Researcher: The surface this nanobody covers on the bacterial bleomycin resistance protein is a patch of strands and loops, rich in aromatic rings and dotted with acidic side chains.

The target sequence is MRQTVIPQLRVLSAERSLPFYVDGLGFSVDWQHQFEPGFPLFLQITREGQTLFLTEHTGDCEVGGAVYLIVPDVDECHRRFRANGVTPTEAPHDTPWGSREMSVTDPDGNRLRFATDAD

The starting nanobody is QVQLVETGGGLVQAGGSLRLSCAASGNIDKLFSSGWYRQAPGKQRELVAAISFFGIKAYADSVQGRFTISRDNAKNAVYLQMNSLTPEDTAVYFCNARTEFRRGRRKEEKYWGQGTQVTVSS

Structure prediction before any mutation:
Amino acid sequence: MRQTVIPQLRVLSAERSLPFYVDGLGFSVDWQHQFEPGFPLFLQITREGQTLFLTEHTGDCEVGGAVYLIVPDVDECHRRFRANGVTPTEAPHDTPWGSREMSVTDPDGNRLRFATDAD
Amino acid sequence: QVQLVETGGGLVQAGGSLRLSCAASGNIDKLFSSGWYRQAPGKQRELVAAISFFGIKAYADSVQGRFTISRDNAKNAVYLQMNSLTPEDTAVYFCNARTEFRRGRRKEEKYWGQGTQVTVSS
């Protein structure tokens, strides 16, 4: 399924957050923008066809956001993230609504939930 | 390439207002942001106001609250509303447009207009 909505998350520092997203979770940086050197960054990142925006701009959005990412095998995501030094906030578990889910939290308190549907 | 044409400059008395317009043409699909810079005699060019594709705005401290940047995507135009002008706002104002920086490409492209003179008299 092609993504038609791009969630945006606030990060306080791309320098601090990108190791978590890139090295920890396996995202790639597609592009970034700032108006001048030293101004806030705005970035697009993608992992396995799933794209997010990250913004350093105040007033653009606030920290503590959440995204829900449907993936083929959340247990494989767990193994990869743990191998890269990322400890889940909630390890993979079954939900009452028929999915298997894991949660990770970025350095600023944004939550990424990875889920595999039971179908 | 991208061409940028500024209009709306001129002479105005202190306390007055002007509205600058910047029309973009050419291969504009790559543009990610645009804005206004100014350069007074003997000074370096400085960012005055900018707006991104997503509507994120930035202003120099010296113009915050007095200047407003806006965009009309249908006309491929960017505007700078300048209120409460002072003689210190006297400068040549340049429209600027920029592409995003892509991983692995590393090159940002910047485009400039010819400039329009704004003169604020007391």
């Amino acid at each position: 399924m092609r993504q038609t909505v791009i969630p945006q998350l606030r990060v306080l520092s791309a320098e601090r957050s990108l190791p978590f997203y890139v090295d920890g979770l396996g995202f790639s940086v597609d592009w970034q923008h700032q108006f001048e050197p030293g101004f806030p960054l705005f970035l697009q990142i993608t992992r396995e066809g799933q794209t997010l925006f990250l913004t350093e701009h105040t007033g653009d959005c606030e920290v503590g956001g959440a995204v829900y990412l449907i993936v083929p095998d959340v247990d494989e995501c767990h193994r990869r993230f743990r191998a890269n030094g990322v400890t889940p906030t909630e390890a993979p578990h079954d939900t009452p609504w028929g999915s298997r889910e894991m949660s990770v939290t970025d350095p600023d308190g944004n939550r990424l939930r990875f889920a595999t549907d039971a179908d | 390439q991208v061409q940028l044409v500024e209009t709306g400059g001129g002479l105005v008395q202190a306390g007055g207002s002007l509205r600058l317009s910047c029309a973009a043409s050419g291969n504009i699909d790559k543009l990610f942001s645009s804005g206004w810079y100014r350069q007074a005699p003997g000074k370096q060019r400085e960012l005055v106001a900018a707006i991104s594709f997503f509507g994120i705005k930035a202003y120099a401290d010296s113009v915050q609250g007095r200047f407003t940047i806006s965009r009309d995507n249908a006309k491929n135009a960017v505007y700078l509303q300048m209120n409460s002008l002072t003689p210190e706002d006297t400068a040549v104002y340049f429209c600027n447009a920029r592409t995003e920086f892509r991983r692995g490409r590393r090159k940002e492209e910047k485009y400039w207009g010819q400039g329009t003179q704004v003169t604020v008299s007391s």

Numbering runs sequentially along each chain, with no antibody scheme. How do the two meet?

Modeller: All structures and binding effects here are computed, not measured. The binder's CDR1 lies against the target's W31, H33 and F35, while CDR2 covers target F35, F39, F42, F53, H57 and D60. CDR3 runs along the target strand from V29 to Q32 and also reaches E36, as does the framework.

Researcher: Until something improves on it, the starting design is the current lead. Does its F101->I/R102->Y variant hold onto the target as well?

Modeller: Yes, about as well in the prediction, so the lead stays. In CDR3, I101 keeps the backbone hydrogen bond to target Q32 but loses the phenylalanine's packing there. Y102 only grazes target W31, which the arginine rests against, and binder R103 loses its backbone bond to target D30. These losses carry no evident net cost.

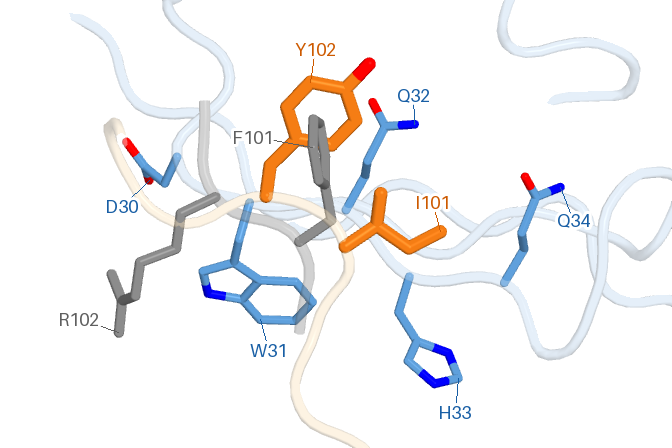
F101->I/R102->Y near target D30, W31 and Q32, with old side chains gray, new ones orange and target residues blue. Throughout, dashed lines are the polar contacts of just the one model drawn; the text goes by what most predictions agree on, which may be fewer bonds.

Researcher: What happens to binding when the binder carries I56->H/E100->P?

Modeller: It is predicted to improve greatly, and this becomes the current lead. In CDR2, H56 keeps the isoleucine's packing against target F35, F42, H57 and D60, and adds a hydrogen bond to D60. Histidine plausibly suits this spot by offering a flat ring to the aromatics and a donor to the carboxylate. In CDR3, P100 lies against target W31 as the glutamate does, and may stiffen the loop. Either substitution could supply the gain.

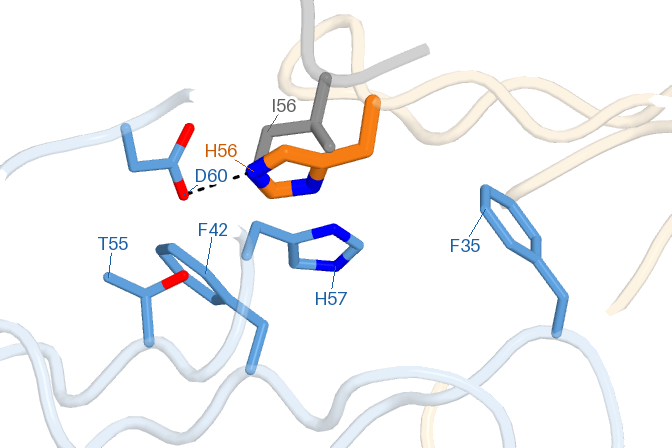
I56->H among target F35, F42, H57 and D60.

Researcher: True or false: relative to the current lead, H56->N would favor binding.

Modeller: False; it is predicted to disfavor binding. Asparagine still hydrogen-bonds to target D60 and packs against H57, but no longer against F35, F42 or D60. Binder R98 also loses its salt bridge to target E36. I infer that the hydrogen bond alone is not enough, and that position 56 needs the bulk to reach the phenylalanines.

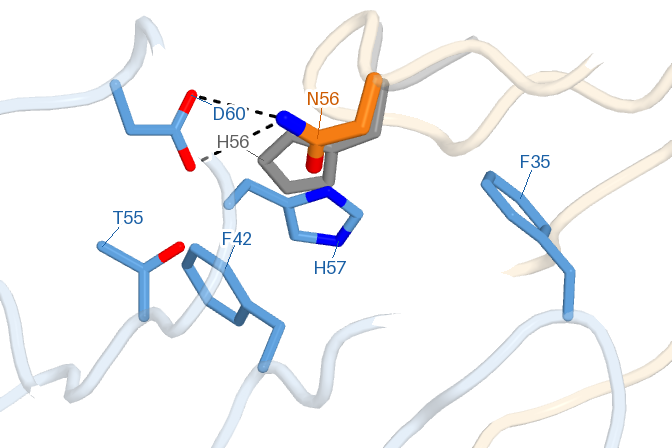
H56->N with target F35, F42, H57 and D60.

Researcher: Does H56->N/K57->T weaken or strengthen binding?

Modeller: It weakens predicted binding sharply. N56 again keeps the bond to target D60 while leaving F35 and F42. Its CDR2 neighbour at 57 only brushes target F35, whether lysine or threonine, so the contacts don't explain why the pair fares worse than H56->N alone.

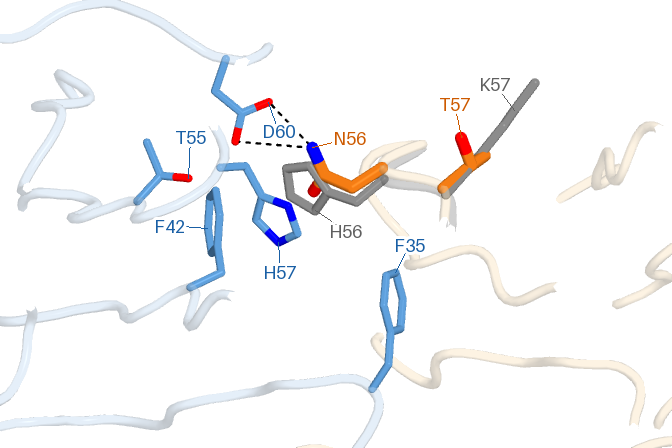
H56->N/K57->T beside target F35, F42, H57 and D60.

Researcher: True or false: with A50->M/F101->N, the binder no longer binds as well as the current lead.

Modeller: True, it is predicted to bind far less well. In the lead, A50 of CDR2 sits against target F35, and F101 both packs and bonds with target Q32. The variant has no reliable placement on the target, so its contacts are unknown. Methionine might crowd F35, or asparagine might unsettle CDR3, but this trial cannot separate them.

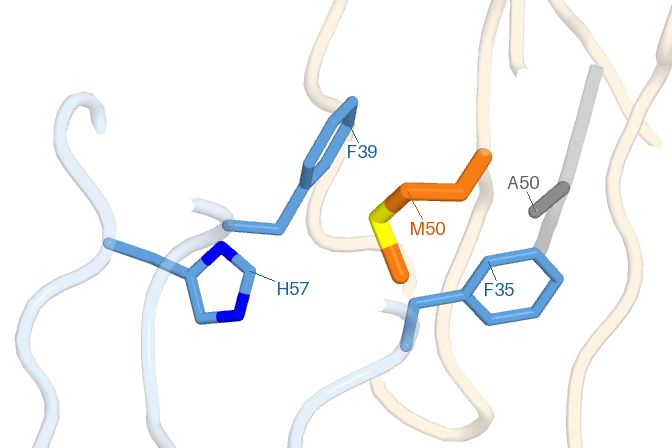
A50->M near target F35, F39 and H57.

Researcher: My colleague thinks the F101->I variant binds more poorly than the current lead. Is that so?

Modeller: No, it is predicted to bind more strongly, and it becomes the lead. The backbone bond to target Q32 survives, while the ring's packing on Q32 goes, as does binder R102's on target W31. Those losses don't explain a gain. Perhaps isoleucine, being beta-branched, favors the extended backbone that pairs with a strand. Its earlier appearance, with R102->Y on the starting design, brings no gain, so context may matter.

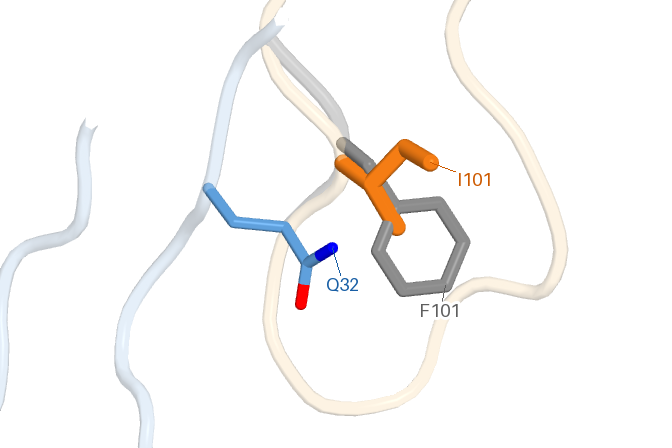
F101->I next to target Q32.

Researcher: Does the F54->I/H56->N variant still hold on as well?

Modeller: No, it is predicted to hold on far less well. In CDR2, F54 packs against target F42 and F53, whereas isoleucine reaches only F42, and N56 sheds the same packing as before. Binder F32 also leaves target W31 and H33, although the binder's L31, F53 and R102 now meet W31. Removing both rings probably leaves the aromatic patch poorly covered, but I54's share of the loss is uncertain.

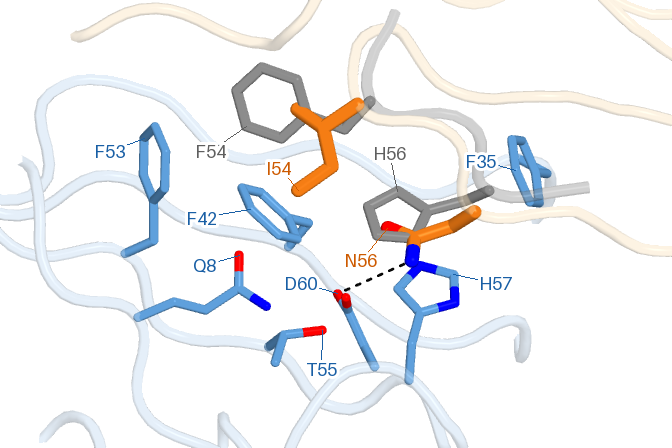
F54->I/H56->N facing target F35, F42, F53, H57 and D60.

Researcher: What happens to binding with R98->E/R105->E?

Modeller: Predicted binding improves, making this the current lead. Both positions are in CDR3. R98 has a salt bridge to target E36 and a hydrogen bond to the backbone of F35, whereas E98 hardly meets F35. Position 105 has no lasting target contact either way. Binder R103 trades packing on target D30 for a hydrogen bond to the backbone of V29. The loop may settle better along the strand, but the contacts don't clearly explain the gain or assign it to one substitution. The salt bridge does appear dispensable.

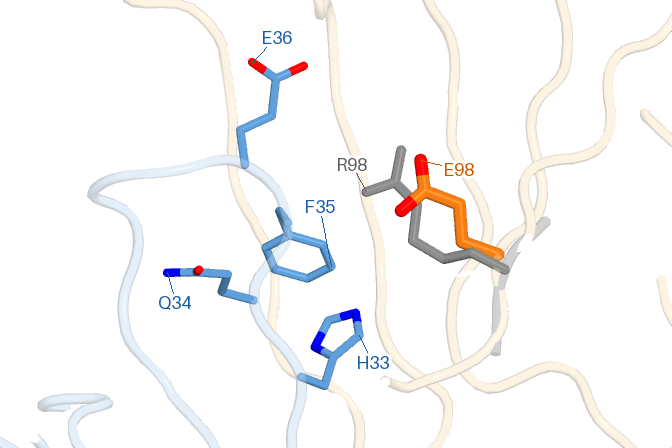
R98->E by target H33, Q34, F35 and E36.

Researcher: True or false: K57->T by itself would favor binding.

Modeller: False; predicted binding is essentially unaffected, and the lead stays. Lysine and threonine both just skim target F35, so this side chain seems to contribute little.

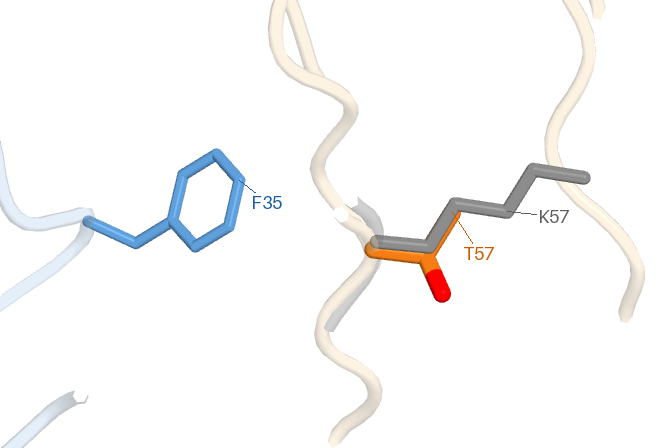
K57->T beside target F35.

Researcher: Does F54->Y weaken or strengthen binding?

Modeller: Neither; the prediction is steady. Tyrosine keeps the packing on target F42 and F53 and also reaches W31, while binder F32 picks up target F42. Either ring seems to cover this patch adequately, and the extra contact earns no promotion.

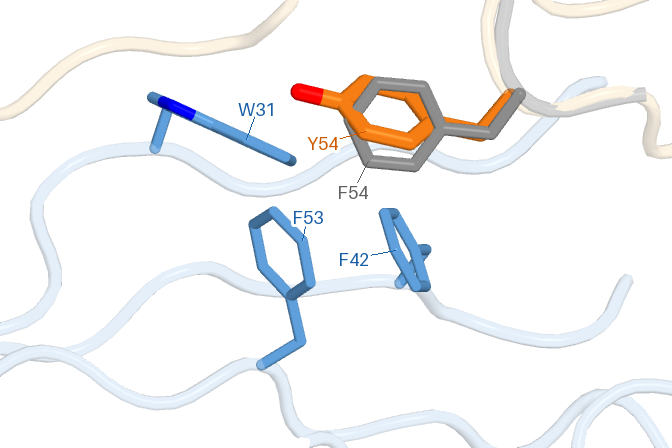
F54->Y against target W31, F42 and F53.

Researcher: True or false: with R102->Y, the binder no longer binds as well as the current lead.

Modeller: False; it is predicted to bind about as well. The lead's arginine only grazes target D30 and W31, while tyrosine packs against W31. Binder R103 regains packing on D30 but loses its bond to target V29, so the changes may cancel. The lead keeps R102.

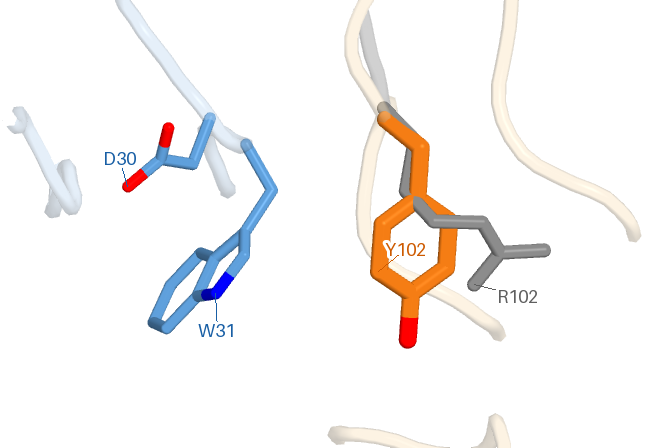
R102->Y near target D30 and W31.

Researcher: My colleague expects S34->M/S52->D to bind more poorly. Do you agree?

Modeller: No, predicted binding is comparable, and the lead is unchanged. Position 34 in CDR1 makes no persistent target contact as serine or methionine. In CDR2, D52 rests against target F35 as the serine does, so a small charged residue seems tolerable there. Binder S33 loses packing on target H33 without apparent net cost.

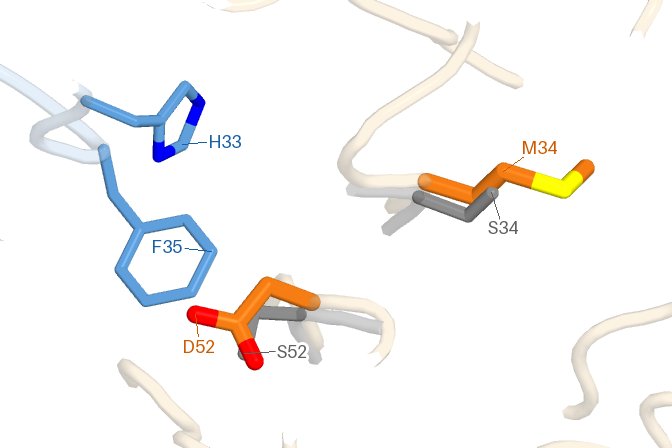
S34->M/S52->D near target H33 and F35.

Researcher: Does the F54->S/P100->Q variant hold on as well as the lead?

Modeller: No, its predicted hold is much weaker, and the binder shifts on the target. S54 leaves target F53 and scarcely reaches F42, while Q100 loses the proline's contact with target W31. Binder I101 loses its backbone bond to target Q32, and binder S33 its packing on target H33 and F35. New contacts, including a hydrogen bond from binder E98 to H33, don't compensate. Each substitution removes a nonpolar surface from the target's rings, so both may contribute.

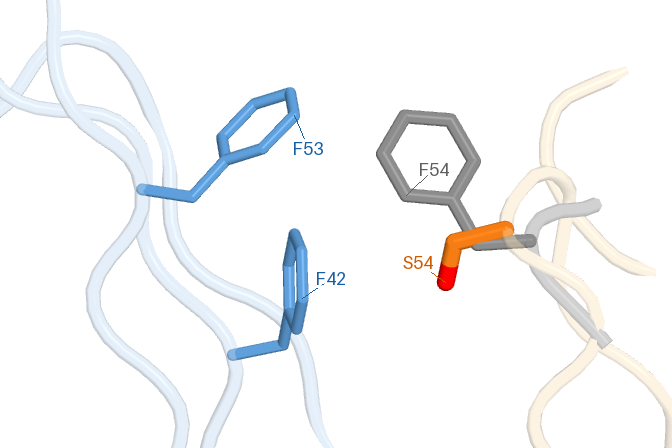
F54->S with target F42 and F53.

Researcher: What happens when K57->T/R102->Y are combined?

Modeller: Binding probably stays level, as predicted for each alone. T57 remains at the fringe of target F35, Y102 packs against target W31, and binder R103 adds packing on target D30. Neither substitution is carried forward.

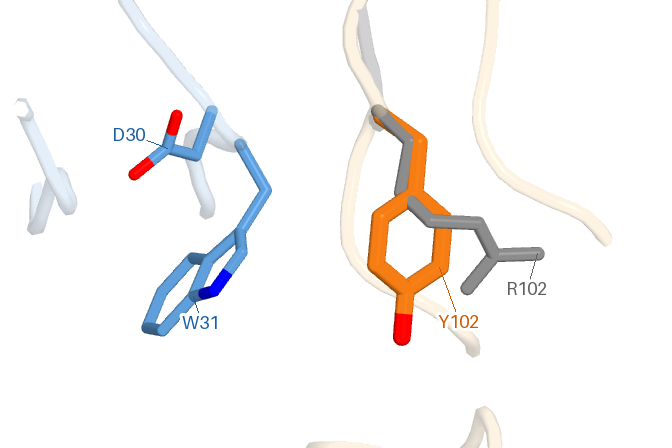
R102->Y alongside target D30 and W31.

Researcher: True or false: A58->Y/I101->L would favor binding.

Modeller: False; predicted binding barely changes, so the lead stands. In CDR2, Y58 packs against target F35 and F39 as alanine does. L101 keeps the backbone bond to target Q32 and adds packing there, and binder R102 meets target W31. Perhaps offsetting this, framework L47 leaves target F39 and binder R103 loses its bond to target V29.

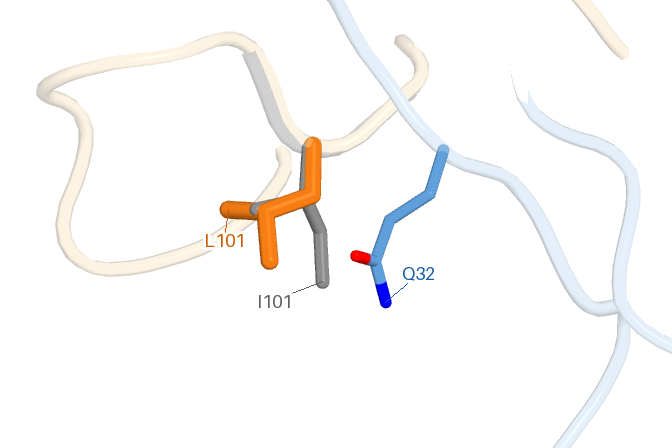
I101->L next to target Q32.

Researcher: Does S33->F weaken or strengthen binding?

Modeller: It weakens it greatly in the prediction. This CDR1 serine hydrogen-bonds to target H33 and packs against H33 and F35. Phenylalanine has no hydroxyl and keeps only the H33 packing. Binder F32 also loses target W31 and H33, and a new bond from binder E98 to H33 doesn't make up for it. The site appears to need a small polar residue, with a ring probably displacing its neighbour.

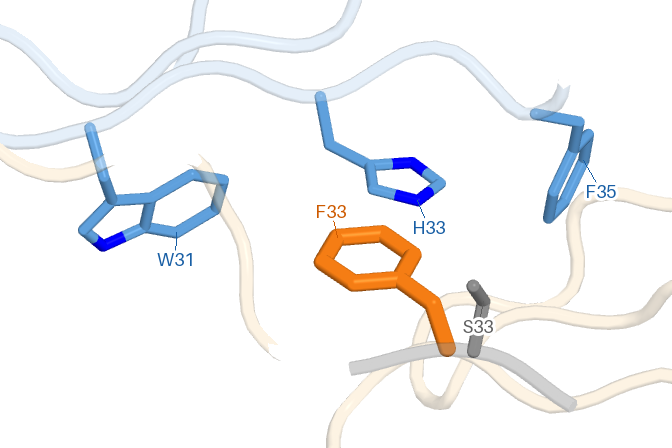
S33->F among target W31, H33 and F35.

Researcher: True or false: with K57->T/E108->P, the binder no longer binds as well as the current lead.

Modeller: False; predicted binding is much the same, and the lead stays. T57 again only brushes target F35, and position 108 in CDR3 has no stable target contact as glutamate or proline. Binder R103 loses its bond to target V29, which seems inessential.

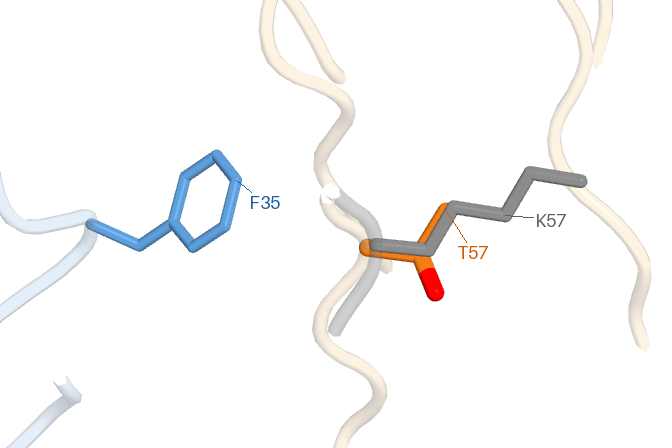
K57->T near target F35.

Researcher: My colleague suspects A50->L/F54->Y binds more poorly. What is your opinion?

Modeller: No, predicted binding is comparable, so the lead holds. L50 packs against target F35 as alanine does. Y54 again covers target W31, F42 and F53, with binder F32 gaining F42. Position 50 can evidently take a larger side chain, so size alone is a doubtful explanation for the A50->M/F101->N result.

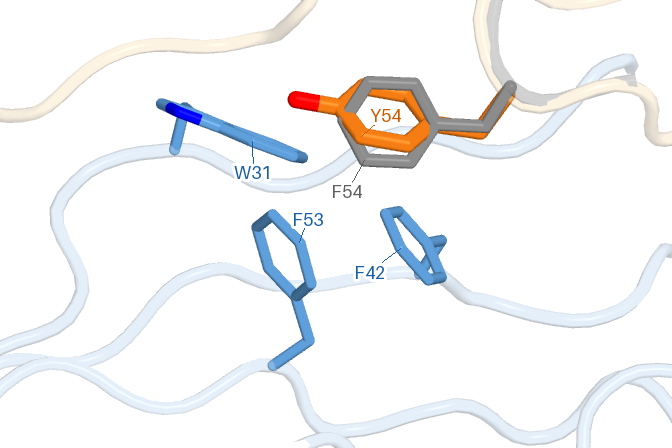
F54->Y with target W31, F42 and F53.

Researcher: Which design is best overall?

Modeller: The one carrying I56->H/R98->E/E100->P/F101->I/R105->E. It is predicted to bind far better than the start, with a confidently modelled interface.

Its sequence is QVQLVETGGGLVQAGGSLRLSCAASGNIDKLFSSGWYRQAPGKQRELVAAISFFGHKAYADSVQGRFTISRDNAKNAVYLQMNSLTPEDTAVYFCNAETPIRRGERKEEKYWGQGTQVTVSS

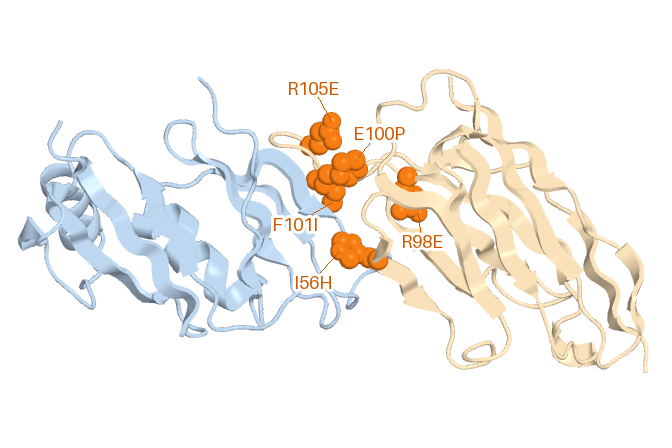
The whole final complex, with the target pale blue, the binder pale orange and side chains that differ from the start as orange spheres.

Researcher: So what does this target want from a binder?

Modeller: The predictions favor covering its aromatic rings while satisfying the polar groups beside them. That means phenylalanine or tyrosine at binder 54 against target F42 and F53, and histidine at 56 to pack on target F35, F42 and H57 while bonding to D60. They favor serine at 33, bonded to target H33, with binder F32 against W31 and H33.

In CDR3, the favored arrangement has proline at 100 on target W31, an aliphatic residue at 101, and backbone bonds from 101 and 103 to target Q32 and D30. Glutamates at 98 and 105 are favored as a pair. Framework Y37 bonds to target E36, though no trial tests it. Binder positions 34, 50, 52, 57, 58, 102 and 108 show some latitude.

The predictions disfavor a bulky ring at 33 and asparagine at 56. On the evidence of paired substitutions only, they also caution against losing the ring at 54, replacing the proline at 100 with glutamine, and combining methionine at 50 with asparagine at 101.